A minibinder against the PH domain of yeast sterol 3-beta-glucosyltransferase

The binder covered a patch of strands and loops on the PH domain of Saccharomyces cerevisiae sterol 3-beta-glucosyltransferase, where aromatic and aliphatic side chains lay alongside acidic ones. Every structure and change in binding described here was inferred by computation, and none was measured.

Target sequence: SVKMSGNLNIRTKLIRSTRYWCVLKNHLFSMYTSSTELYFPVLTIDLREVQKIETQKHTLNGSATKTFKLYTDESTFKFNADSEFSAKSWVNALKKEQF

Starting binder, 74 residues: MSIEDLSDEELKERAIEKLKEKGPEAFKEYIKLGGYAGEIPKDISQEEKNERMLKALAKGPPNRKLLKKILRMN

Predicted complex (target, then binder):
Amino acid sequence: SVKMSGNLNIRTKLIRSTRYWCVLKNHLFSMYTSSTELYFPVLTIDLREVQKIETQKHTLNGSATKTFKLYTDESTFKFNADSEFSAKSWVNALKKEQF
Amino acid sequence: MSIEDLSDEELKERAIEKLKEKGPEAFKEYIKLGGYAGEIPKDISQEEKNERMLKALAKGPPNRKLLKKILRMN
């Protein structure tokens, strides 16, 4: 069953991001262009291949941000949630499903 | 120039070209490589499934590991 779902913005270029409906099910973190048709994800990440999941913090004061990253051996994926709370919730859920 | 030196976008362009060049049967191997892990609608043709998978790959953020696997298909 689905463990978590919701919209996230995904960094596609230096200053540009695209919003996708993201779904966490089992060990798979999948991203779709629509929340109403969950076929043909534009990206699927097997969380067992993810080396590190972390929230980002502001450089000057170290406070948490809406941003989290997934590091794999060849790619880094950067996500912006809608709030700091949402980012923490996603990171906790993603870490739990890595095992 | 080796595939290790290609940019994310160059890898994506070549992988898409490879899938198009090899034709419909390549998508069975693409699925086996982990290129598609979602549910597949039962009521659409294989040609439409292949087109939708290709469009999704073209649209999404590049995954270098997957793209390299596609380029190494026989």
């Amino acid at each position: 069953s689905v463990k978590m779902s919701g919209n996230l913005n995904i960094r596609t270029k230096l200053i540009r991001s695209t919003r996708y409906w993201c779904v966490l099910k089992n060990h798979l973190f999948s991203m779709y262009t629509s929340s109403t048709e969950l076929y043909f994800p534009v990206l699927t990440i097997d969380l067992r291949e993810v080396q590190k999941i972390e929230t980002q913090k502001h450089t000057l004061n170290g406070s948490a941000t809406k941003t989290f990253k997934l590091y794999t051996d060849e790619s880094t994926f950067k996500f912006n949630a809608d709030s700091e709370f949402s980012a923490k919730s996603w990171v906790n859920a993603l870490k739990k499903e890595q095992f | 120039m080796s595939i290790e030196d290609l940019s994310d976008e160059e890898l994506k362009e070549r992988a898409i070209e490879k899938l198009k060049e090899k034709g419909p049967e390549a998508f069975k191997e693409y699925i086996k490589l982990g290129g598609y892990a979602g549910e597949i609608p039962k009521d659409i043709s294989q040609e439409e499934k292949n087109e939708r998978m290709l469009k999704a790959l073209a649209k999404g953020p590049p995954n270098r590991k997957l793209l390299k696997k596609i380029l190494r298909m026989n």

On the target, one loop presented E37, Y39, F40 and P41, strands supplied V42, L43, T44 and F77, and another loop carried D73, E74 and S75. The starting binder served as the first baseline.

The first candidate was Y36M/N63D, both in binder loops. Y36 had rested against target F40 and P41, hydrogen bonding to the F40 backbone, and N63 had touched target F77. Computed binding went up, and this became the baseline. M36 lay against target L28 and T44, while D63 only grazed the surface. Binder G38 gained a backbone-to-backbone hydrogen bond with target Y39, so a reseated loop may have helped, though neither swap was tested alone.

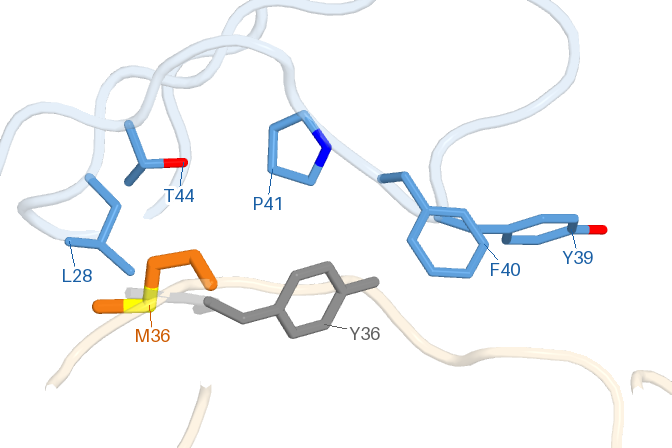
Y36M, with the old side chain gray, the new one orange, and target L28, Y39, F40, P41 and T44 blue. These views use one predicted model apiece and draw its polar contacts as dashes; the discussion ignores those that don't recur across predictions.

G38Y/G60W replaced two loop glycines, G38 with its bond to target Y39 and G60 just brushing target Y20 and V42. Computed binding went down sharply. The binder could not be placed reliably, perhaps because these loops needed glycine's small size or backbone freedom.

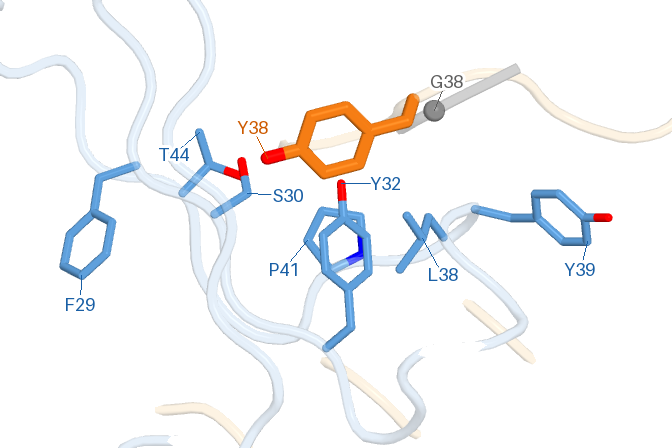
G38Y laid onto the baseline pose, near target Y32, L38 and Y39.

In D63N/M73E, D63 had skimmed target L43, T44, S75 and F77, while M73 had no lasting partner. Computed binding fell a long way. N63 settled against target L43 and F77, but binder E9 lost its salt bridge to target K13. The contacts did not explain so large a fall.

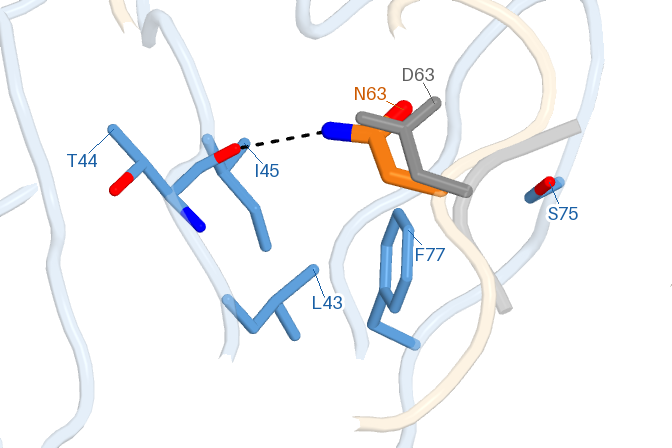
D63N beside target L43, T44, S75 and F77.

E9I/F27Q changed the first helix, where E9 paired with target K13, and the second, where F27 touched target F40. Computed binding went down. I9 made no stable contact, while Q27 still reached target F40. Losing either the charge pair or the aromatic packing could have been responsible.

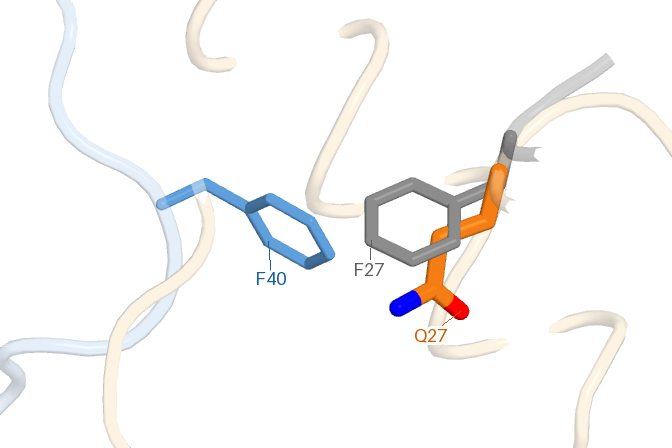
F27Q beside target F40.

Next came G38H/K68L. G38 had bonded to target Y39, and K68, in the fourth helix, had formed a salt bridge with target E74. Computed binding dropped steeply, leaving no dependable pose. Histidine may have crowded the loop, and leucine could not pair with an acid.

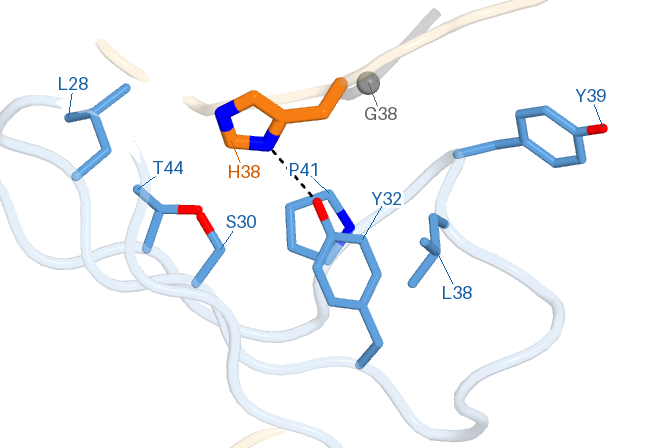
G38H among target Y32, L38, Y39 and P41.

A56Q/G60A enlarged A56, which sat in the third helix against target F40 and V42, and G60, at the fringe of target Y20 and V42. The candidate went far down in computed binding. No trustworthy arrangement emerged, possibly because one or both sites had little spare room.

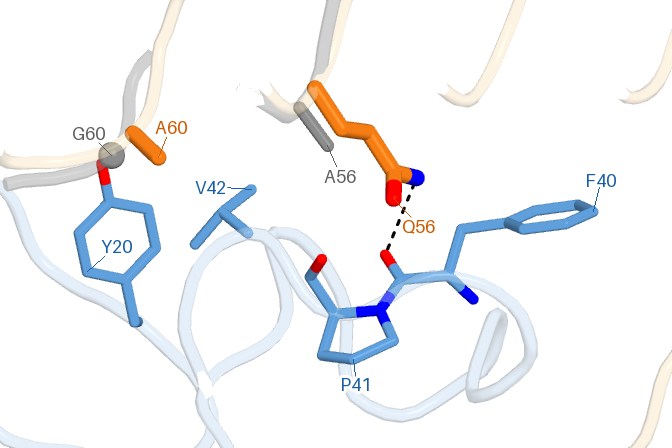
A56Q/G60A with target Y20, F40, P41 and V42.

M36W/K59E altered the loop methionine lying on target L28 and T44, and a third-helix lysine whose backbone bonded to target Y20. Computed binding went up, and both swaps passed into the baseline. W36 spread across target P41, V42, L43 and T44 and hydrogen bonded to the T44 backbone, while E59 kept the Y20 bond. A broad indole with a hydrogen bond donor plausibly suited this strand, although the charge reversal may also have contributed.

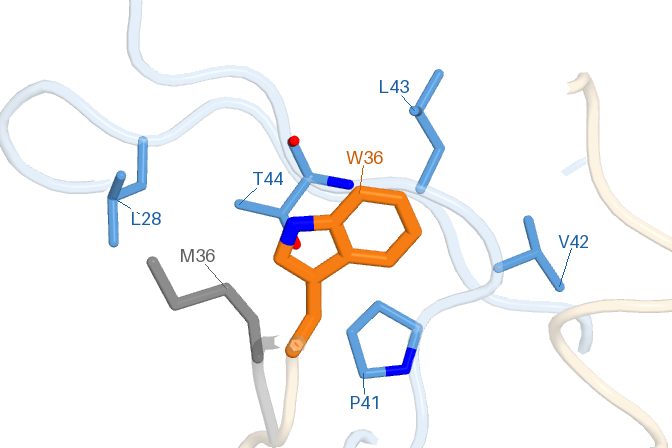
M36W with target L28, P41, V42, L43 and T44.

W36Y/I40P exchanged that tryptophan along with binder I40, a loop residue lying against target Y39 and F40. A large drop in computed binding followed. Y36 touched target F40 and P41, as it had originally, P40 retained only target F40, and binder G38 lost its backbone bond. Either the smaller ring or proline's rigidity may have unseated the loop.

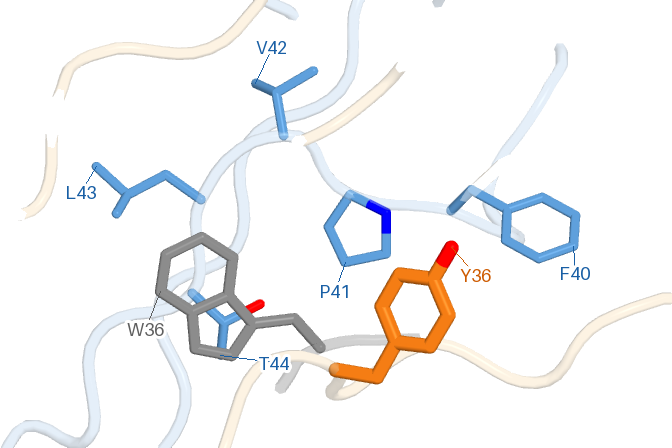
W36Y alongside target F40 through T44.

W36K/D63N took the indole off target P41 through T44 and neutralized D63, which by then rested on target F77. Computed binding went down heavily, and the binder's placement became uncertain. Lysine probably could not replace the ring's flat surface, though its effect was not isolated.

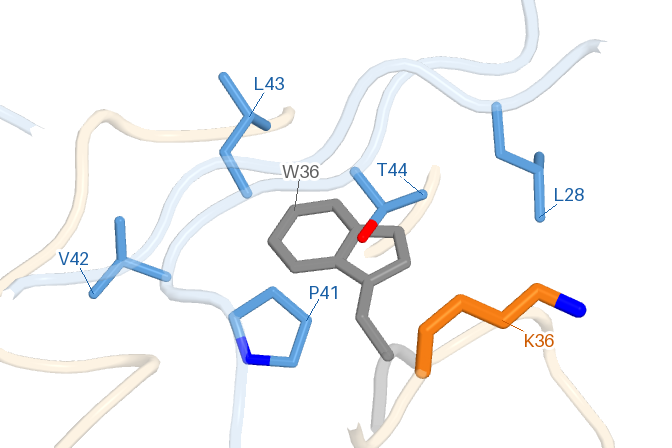
W36K near target L28 and P41 through T44.

In P61K/D63N, the loop proline had nestled against target T12, L43 and F77, with D63 also on F77. Computed binding came out much lower. There was no reliable pose to inspect, but proline may have supplied both nonpolar contact and a useful bend.

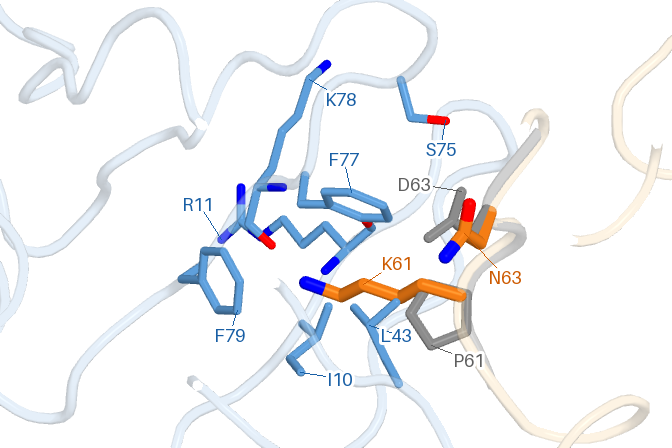
P61K/D63N laid onto the baseline pose, near target I10, L43 and F77.

I40F/I44K replaced two binder loop isoleucines beside target Y39 and F40, the first in firm contact and the second marginal. This sent computed binding far down. The new phenylalanine touched only target F40, and the lysine found no consistent partner. Branched aliphatic side chains may have fitted this aromatic pair better.

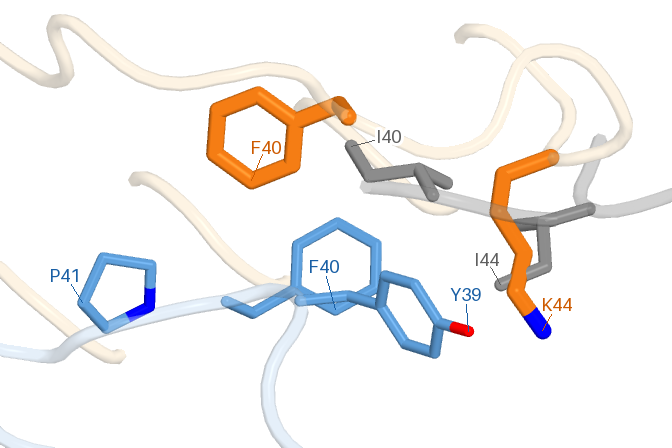
I40F/I44K beside target Y39, F40 and P41.

D63E/K65E lengthened the aspartate on target F77 and reversed the charge of a fourth-helix lysine touching target E74. Computed binding declined steeply, with no convincing placement. Repulsion from the target's acidic loop was a plausible cause.

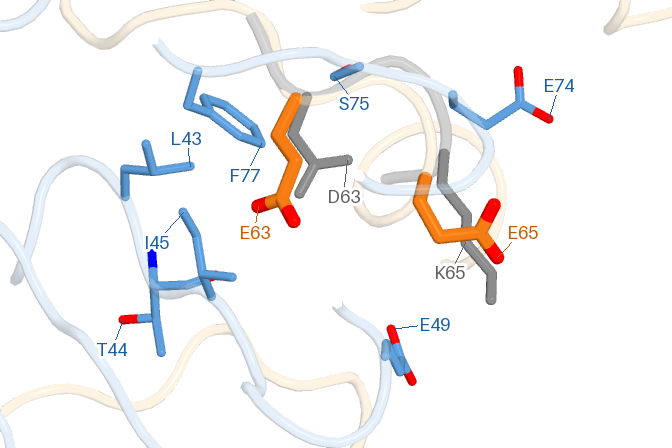
D63E/K65E with target E49, E74, S75 and F77.

G38D/K49F changed the glycine bonded to target Y39 and a third-helix lysine lying along target F40. Computed binding went down by a wide margin. F49 still met target F40, but D38 held no regular contact, and binder F27 and I40 both left target F40. This suggested a displaced loop.

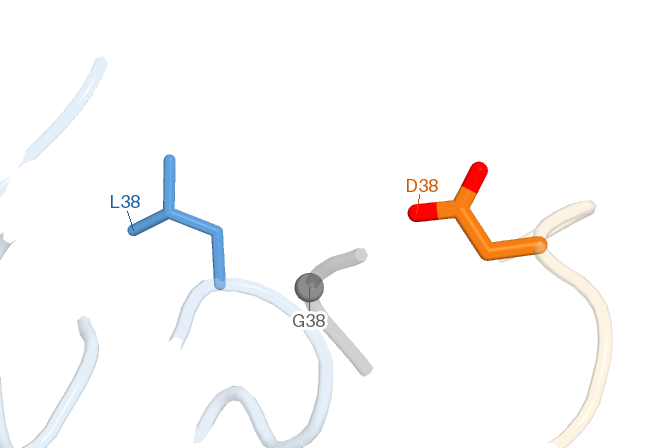
G38D near target L38, with the old binder laid onto the new pose.

Before the swaps A56L/K68I, A56 had touched target V42 and K68 had paired with target E74. The fall in computed binding was large, and the complex could not be modelled with confidence. Leucine may have been too bulky, and isoleucine offered no charge for the salt bridge.

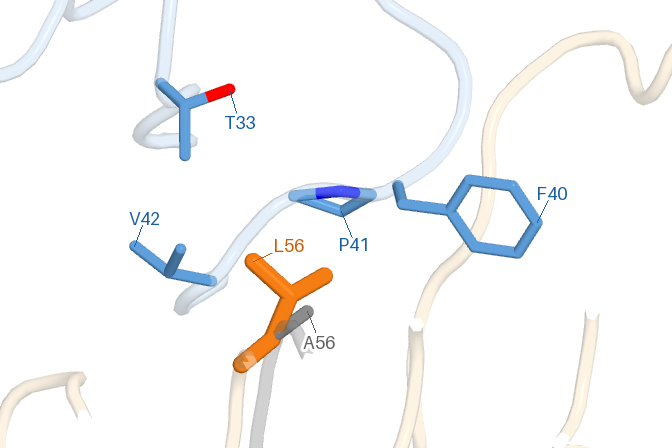
A56L near target T33, F40, P41 and V42.

K49F/K68E replaced the lysines contacting target F40 and E74, respectively. Computed binding plunged. No clear pose remained, but an acid facing target E74 would be expected to turn attraction into repulsion.

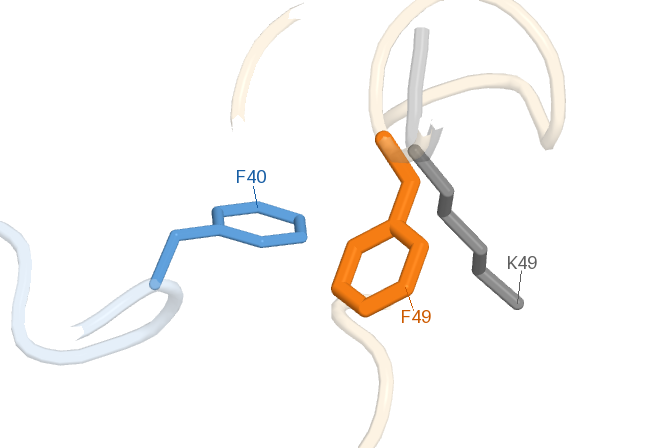
K49F laid onto the baseline pose, beside target F40.

P41N/G60R altered binder P41, which leaned on target Y39, and the glycine skirting target Y20 and V42. Computed binding went down greatly, and the binder had no well-defined position. One loop may have lost helpful stiffness, or the other may have lacked space for arginine.

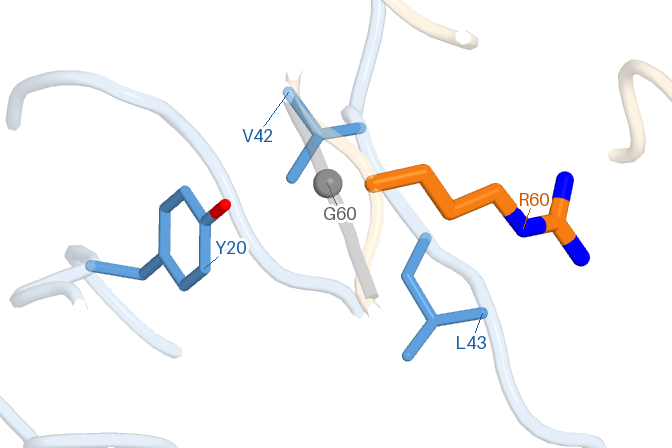
G60R with target Y20, V42 and L43.

I44M/K65R changed the isoleucine grazing target Y39 and F40 and the lysine against target E74. Computed binding sank far below the baseline. Yet M44 reached target F40, and R65 formed salt bridges with target E49 and D73. These apparently favorable contacts did not account for the result.

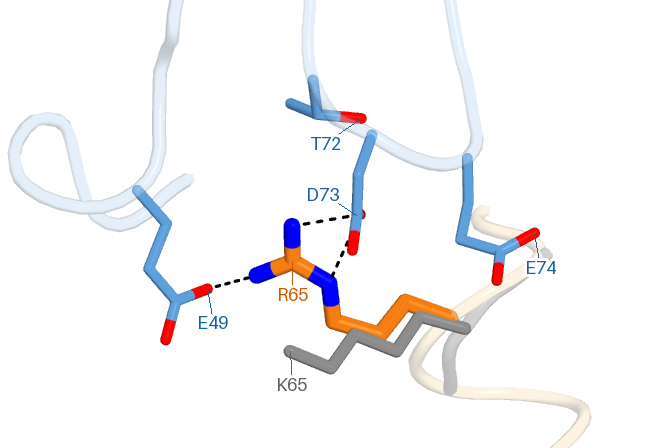
K65R among target E49, T72, D73 and E74.

The best design was therefore the M36W/K59E candidate, which differed from the start by Y36W/K59E/N63D. Its computed binding had gone far up from the starting binder's, and its interface was predicted with confidence.

Final sequence: MSIEDLSDEELKERAIEKLKEKGPEAFKEYIKLGGWAGEIPKDISQEEKNERMLKALAEGPPDRKLLKKILRMN

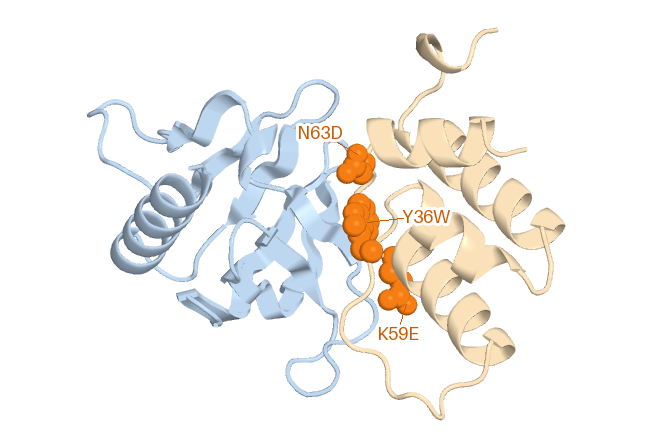
The final complex, with the target pale blue, the binder pale orange, and the side chains from Y36W/K59E/N63D as orange spheres.

Overall, the predictions favored a binder with tryptophan at 36, covering target P41 through T44, and glycine at 38, bonding to the backbone of target Y39. They favored surrounding target Y39 and F40 with nonpolar binder F27, I40 and P41 and the long side chains of K49 and R52, the arginine also pairing with target E37. On the strands, the preferred binder kept small residues at 56 and 60 and proline at 61. It carried acids at 59 and 63, but faced target E74 with basic R64, K65 and K68.

The predictions argued against enlarging binder positions 38, 56 or 60, replacing W36, or removing positive charge opposite the acidic loop, and extra salt bridges did not guarantee a gain. Because the swaps always came in pairs, each single-position preference remained an inference.